Biochemist: This site on the protein HipA mixes acidic, basic and amide side chains across helices and loops. Water already serves such groups well, so how does an antibody Fv compete for them?

The target sequence is: MNMPNELNTRSERVVEEIRAEMARQQITVDALSEQSGIPISTLRRSVKGHRPFTINELFVITRLLDTTVVKIIQRTEDRLAA

The starting Fv, with heavy chain (HC) and light chain (LC) each numbered sequentially, is: VH: QVQLVQSGAEVKKPGESVKVSCKASGYTFTTYLIHWVRQAPGQGLEWMGWINPSDGETQYNEKFKGRVTITADKSTSTAYMELSSLRSEDTAVYYCARSNKNLAYWGQGTTVTVSS VL: DIQMTQSPSSLSASVGDRVTITCKASQNIDKYLAWYQQKPGKAPKLLISSASRLQSGVPSRFSGSGSGTDFTLTISSLQPEDFATYFCQQTYSDLTTFGQGTKVEIK

Structural biologist: All structures and binding outcomes here are computed, not measured. In the starting model, the HC meets the target's Gln25 to Gln35 stretch and reaches Leu64 and Asp66. The LC faces target Glu21, Arg24, Gln26, Asp66 and Arg75. Each candidate is built on the current lead and compared with it, and only an improvement replaces it.

Biochemist: What happens with HC Y32W + L33Y, in CDR-H1?

Structural biologist: Predicted binding is much weaker. Originally, HC Tyr32 rests on target Ala31 and hydrogen-bonds to Glu34, while HC Leu33 lies against target Gln26 and Thr28. The mutant yields no reliable bound structure. Two larger rings may crowd this surface, but their effects cannot be separated.

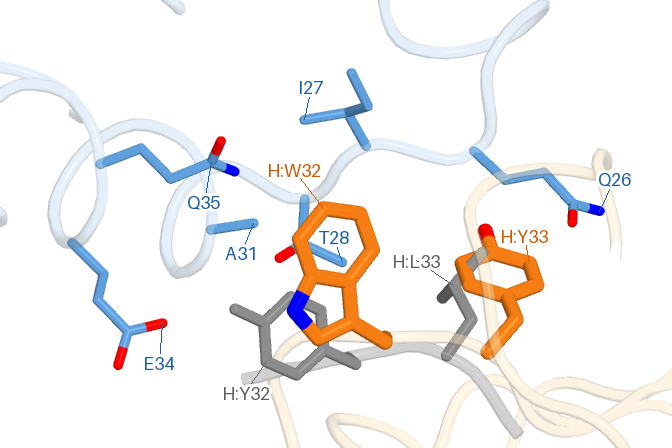
HC Y32W + L33Y near target Gln26, Thr28, Ala31 and Glu34, with old side chains gray, new ones orange and target residues blue. Here and below, any dashes link polar atoms that lie close in one sampled model; only those that persist from model to model count as bonds in the text.

Biochemist: And HC N52S, in CDR-H2?

Structural biologist: It is expected to reduce affinity sharply. HC Asn52 only grazes target Thr28, yet with serine the model cannot place the antibody with confidence. So faint a contact doesn't explain this; the asparagine may help shape its loop.

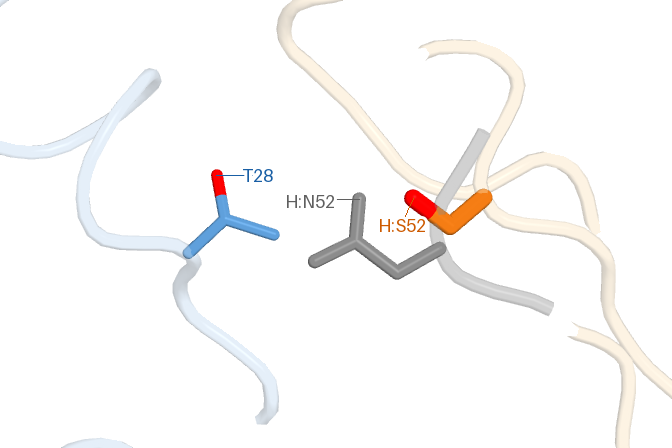
HC N52S beside target Thr28.

Biochemist: How does HC N100M + K101E fare in CDR-H3?

Structural biologist: The predicted effect is strongly negative, with no dependable binding arrangement. In the current lead, HC Asn100 hydrogen-bonds to target Gln35. HC Lys101 bonds to the backbones of target Gln25 and Leu64 and forms a salt bridge with Asp66. Methionine lacks the amide, and glutamate would face another acid, so either could contribute.

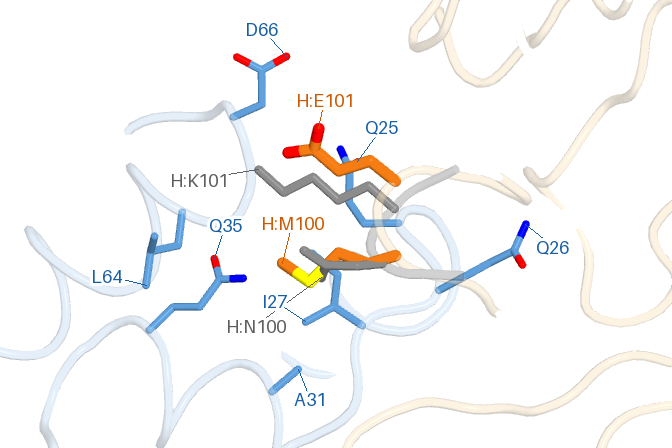
HC N100M + K101E with target Gln25, Gln35, Leu64 and Asp66.

Biochemist: What about HC T30K + LC Y92D?

Structural biologist: Predicted binding is stronger, and this becomes the current lead. HC Thr30 hardly reaches target Asp30, whereas lysine forms a salt bridge with it. In CDR-L3, a tyrosine lying against target Arg24 gives way to an aspartate that pairs with its charge. Both mutations complement the target, though neither is tested alone.

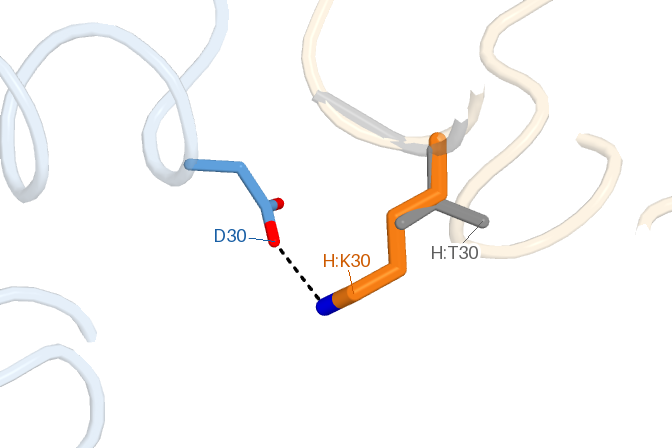
HC T30K with target Asp30.

Biochemist: What comes of HC S54G + LC D30R?

Structural biologist: They are expected to reduce affinity greatly. Glycine removes HC Ser54's hydrogen bond to target Asp30. In CDR-L1, LC Asp30's salt bridge to target Arg75 also goes. The new arginine pairs with target Glu21 but sits near Arg24 and Arg75, where repulsion plausibly offsets that gain.

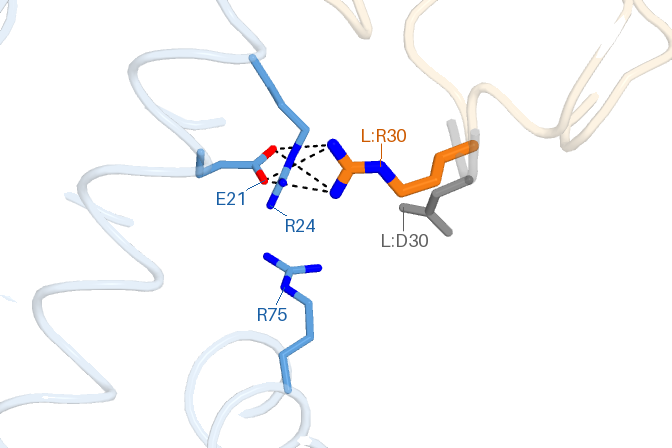
LC D30R among target Glu21, Arg24 and Arg75.

Biochemist: And LC L95Q, in CDR-L3?

Structural biologist: The predicted effect is positive, so it joins the current lead. Neither leucine nor glutamine makes a lasting contact with the target. Elsewhere, LC Arg53 now packs against target Asp66, but the contacts offer no direct explanation.

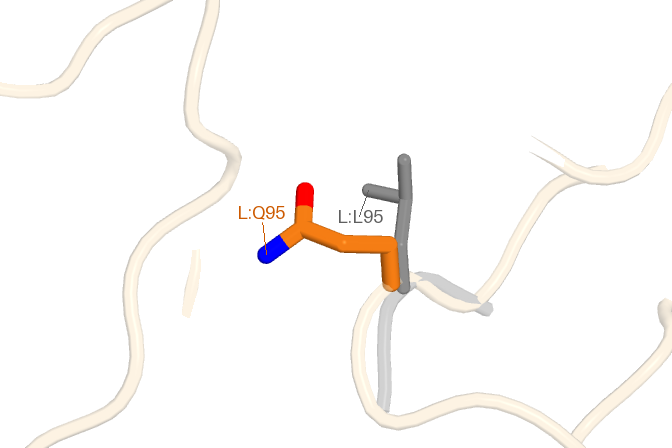
LC L95Q, with no target residue near enough to draw.

Biochemist: What does HC Y32K do?

Structural biologist: It is expected to reduce affinity. Lysine still touches target Ala31 and turns the hydrogen bond with Glu34 into a salt bridge. However, HC Lys30 loses its bridge to target Asp30, and HC Thr31 and His35 lose packing. The tyrosine ring may hold its neighbours in place in a way a flexible chain cannot.

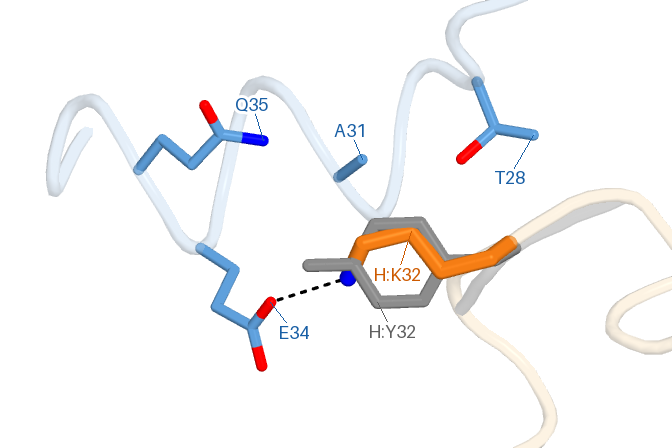
HC Y32K near target Ala31, Glu34 and Gln35.

Biochemist: How about HC T31Y + LC Q89T?

Structural biologist: Predicted binding is far weaker. HC Tyr31 keeps threonine's backbone bond to target Thr28 and extends its packing from Asp30 and Ala31 to Glu34. The LC mutation removes a faint contact with target Gln26, around which the bonding rearranges, and LC Tyr32 loses a hydrogen bond to target Arg75. The responsible mutation is unclear.

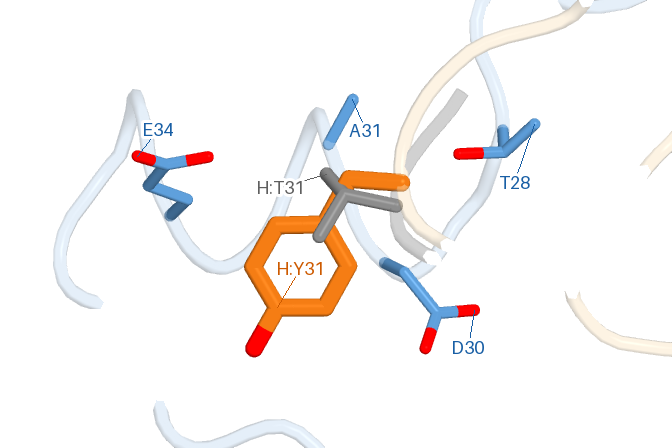
HC T31Y with target Thr28, Asp30, Ala31 and Glu34.

Biochemist: And HC H35N + LC Y32K?

Structural biologist: The predicted effect is negative. HC Asn35 hydrogen-bonds to target Gln26, where histidine packs in the current lead. LC Tyr32 bonds to target Glu21 and Arg75 and lies against Arg24; lysine bridges to Glu21 but brings positive charge near both arginines. A neutral ring probably suits this mixed patch better, though the HC mutation may matter too.

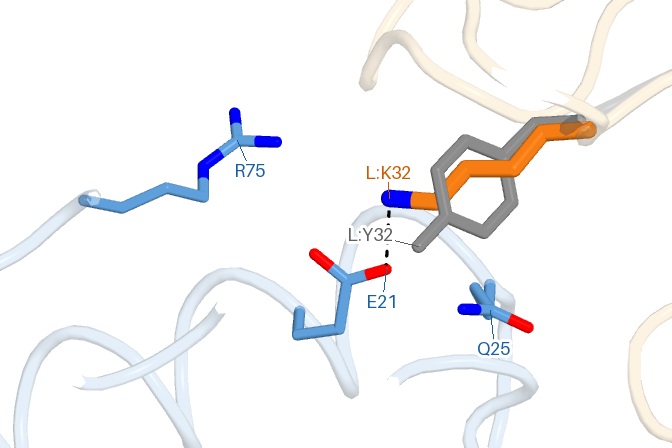
LC Y32K near target Glu21, Gln25 and Arg75, with the old binder laid onto the new pose.

Biochemist: What is the outcome for HC T31Y + LC K31P?

Structural biologist: Affinity is expected to fall steeply. HC Tyr31 gains a hydrogen bond to target Glu34, but HC Tyr32 loses its own, and HC Asn100 releases target Gln35. Proline removes LC Lys31's bond to the backbone of target Asp66. The added ring may displace its neighbour, while proline could also distort CDR-L1.

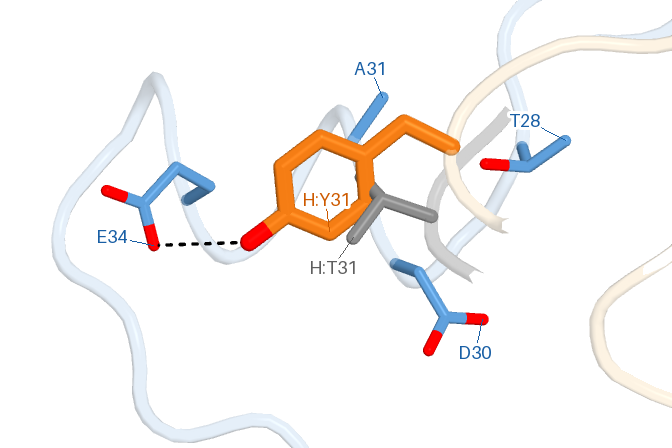
HC T31Y alongside target Thr28, Asp30, Ala31 and Glu34.

Biochemist: What about HC N52Q?

Structural biologist: Predicted binding is weaker. The longer amide packs against target Thr28, but HC Lys30's salt bridge to target Asp30 disappears, as does HC His35's packing on target Gln26. Since the shorter serine also loses ground, asparagine's particular size and shape seem to matter.

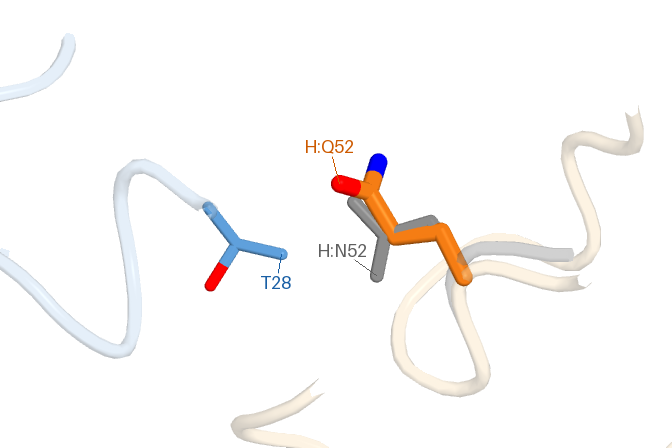
HC N52Q beside target Thr28.

Biochemist: And HC L33Y + L103M?

Structural biologist: The predicted effect is heavily negative. HC Tyr33 covers target Gln26 and Thr28 as leucine does, while methionine drops HC Leu103's marginal contact with Gln26. HC Ser99 and Asn100 lose their bonds to the target's Gln26 backbone and Gln35. Crowding by tyrosine would fit both candidates carrying it, but each includes another mutation.

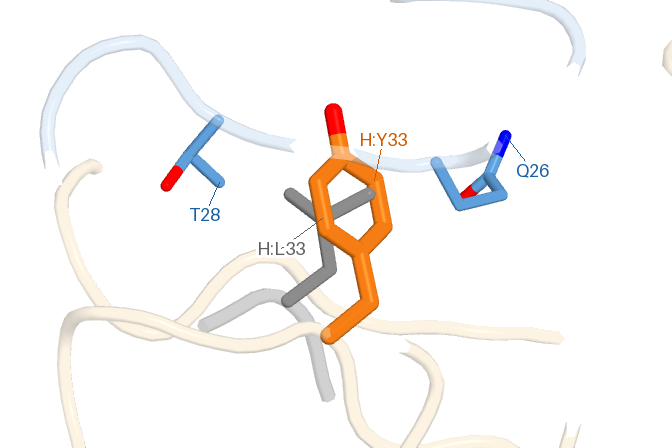
HC L33Y with target Gln26 and Thr28.

Biochemist: How does LC Y32W + R53N turn out?

Structural biologist: It is expected to reduce affinity substantially. Tryptophan packs against target Arg24 and Gln25 but lacks tyrosine's hydrogen bonds to Glu21 and Arg75. In CDR-L2, asparagine scarcely reaches target Asp66, giving up the arginine's salt bridge. Packing apparently cannot make up for these combined polar losses.

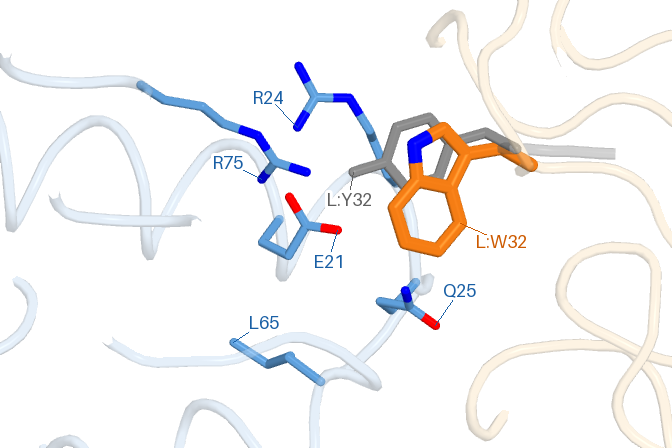
LC Y32W near target Glu21, Arg24, Gln25 and Arg75.

Biochemist: What happens with HC T31N + N102G?

Structural biologist: The pair is expected to enhance affinity, and both enter the current lead. HC Asn31 keeps the backbone bond to target Thr28, adds a backbone-to-backbone bond with Ala31 and hydrogen-bonds to Glu34. HC Thr28 now bonds to target Glu34, and HC Tyr32 to target Gln35. HC position 102 hardly touches the target before or after. The richer network is a plausible cause, but glycine could also help by relaxing CDR-H3.

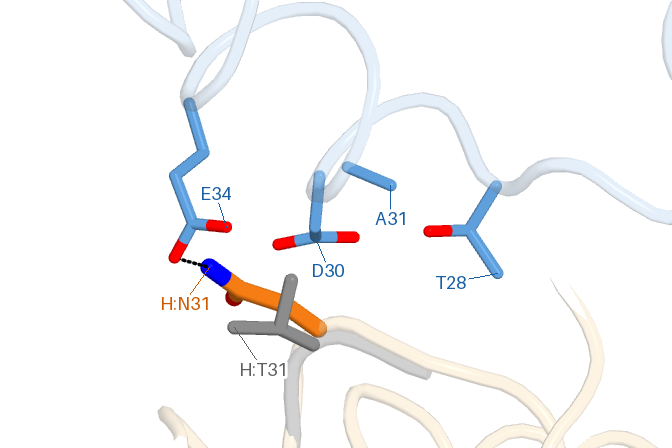
HC T31N with target Thr28, Asp30, Ala31 and Glu34.

Biochemist: And HC N31Y + LC S50A?

Structural biologist: Predicted binding is considerably weaker. Tyrosine packs against target Glu34 but forfeits asparagine's bonds to Ala31 and Glu34. HC Thr28 and Lys30 also lose their target partners, while alanine removes LC Ser50's light touch on target Gln25 and Asp66. All three candidates with HC Tyr31 fare badly, suggesting excess bulk, although it never appears alone.

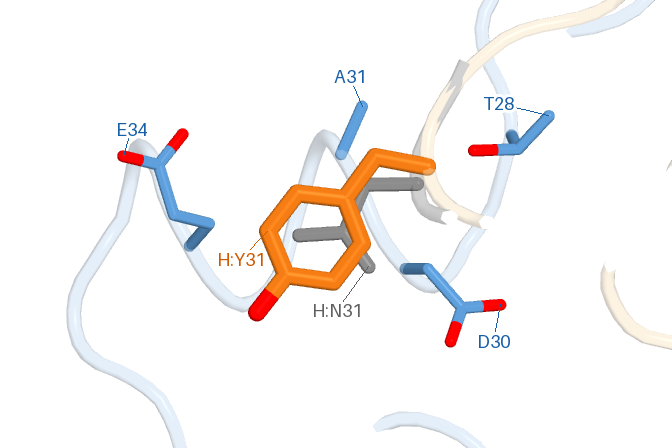
HC N31Y against target Thr28, Asp30, Ala31 and Glu34.

Biochemist: What does HC S54Y + LC D92T give?

Structural biologist: Predicted binding is about the same, so the current lead stays. HC Tyr54 trades serine's hydrogen bond to target Asp30 for packing on Asp30 and Arg44, plus a bond to Arg44. LC Thr92 gives up the salt bridge to target Arg24. A gain may cancel a loss, or both may matter little.

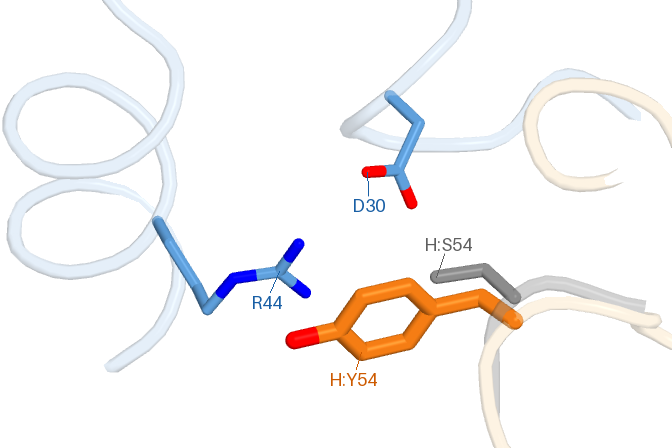
HC S54Y with target Asp30 and Arg44.

Biochemist: And HC S99A + K101R?

Structural biologist: The predicted effect is neutral, and neither is kept. Alanine loses serine's hydrogen bond to the backbone of target Gln26. Arginine preserves lysine's bonds to target Gln25 and Leu64 and its salt bridge to Asp66, while LC Ser50 gains bonds to target Gln25 and Asp66. Either long, positive side chain seems acceptable here.

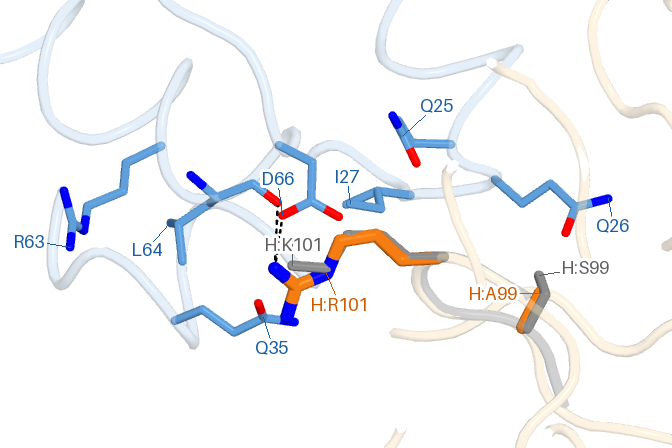
HC S99A + K101R with target Gln25, Gln26, Leu64 and Asp66.

Biochemist: What about HC S99H + LC T96H?

Structural biologist: They are expected to reduce affinity markedly. HC His99 bonds to the backbone of target Gln25 as well as Gln26, and both histidines press against Gln26, which LC Thr96 only brushes. However, HC Lys101 and Asn31 lose their backbone pairings with target Gln25 and Ala31, respectively. Two rings may overfill the space around Gln26.

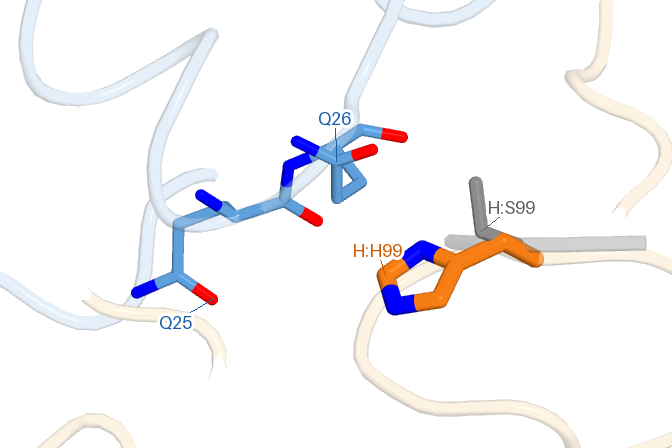
HC S99H with target Gln25 and Gln26.

Biochemist: Which design comes out best overall?

Structural biologist: The one carrying HC T30K + T31N + N102G and LC Y92D + L95Q. Its predicted binding is much stronger than the starting design's, and its interface is modelled with confidence.

Its sequence is: VH: QVQLVQSGAEVKKPGESVKVSCKASGYTFKNYLIHWVRQAPGQGLEWMGWINPSDGETQYNEKFKGRVTITADKSTSTAYMELSSLRSEDTAVYYCARSNKGLAYWGQGTTVTVSS VL: DIQMTQSPSSLSASVGDRVTITCKASQNIDKYLAWYQQKPGKAPKLLISSASRLQSGVPSRFSGSGSGTDFTLTISSLQPEDFATYFCQQTDSDQTTFGQGTKVEIK

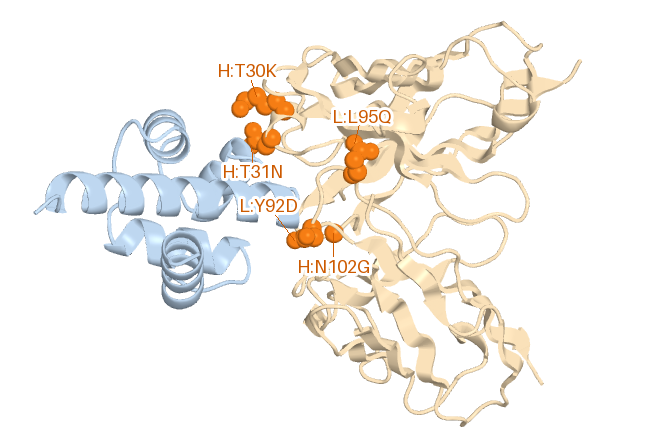
The whole final complex, with the target pale blue, the binder pale orange and side chains differing from the start as orange spheres.

Biochemist: So what does this target want from a binder?

Structural biologist: The predictions favor well-placed polar groups and matched charges. Toward target Asp30, Glu34 and Gln35, they favor lysine at HC 30, a compact amide at HC 31, tyrosine at HC 32 and asparagine at HC 100, with HC Asn52 retained nearby. Target Gln26 appears best served by modest side chains, such as HC Leu33, Ser99 and LC Thr91, alongside HC His35.

Around target Asp66, the favored residues are lysine or arginine at HC 101, with LC Lys31 and Arg53. The Glu21, Arg24 and Arg75 patch suits LC Tyr32 flanked by LC Asp30 and Asp92, although the last can be replaced when HC 54 is tyrosine. HC Gly102 and LC Gln95 belong to the best design without a clear contact role.

The predictions argue against large rings at HC 31 and 33, extra bulk around target Gln26, an acid facing target Asp66, and positive charge beside target Arg24 and Arg75. Much of this rests on paired mutations, so individual assignments remain inferences. Throughout, a new contact is a poor bargain in these models when it costs the bonds around it.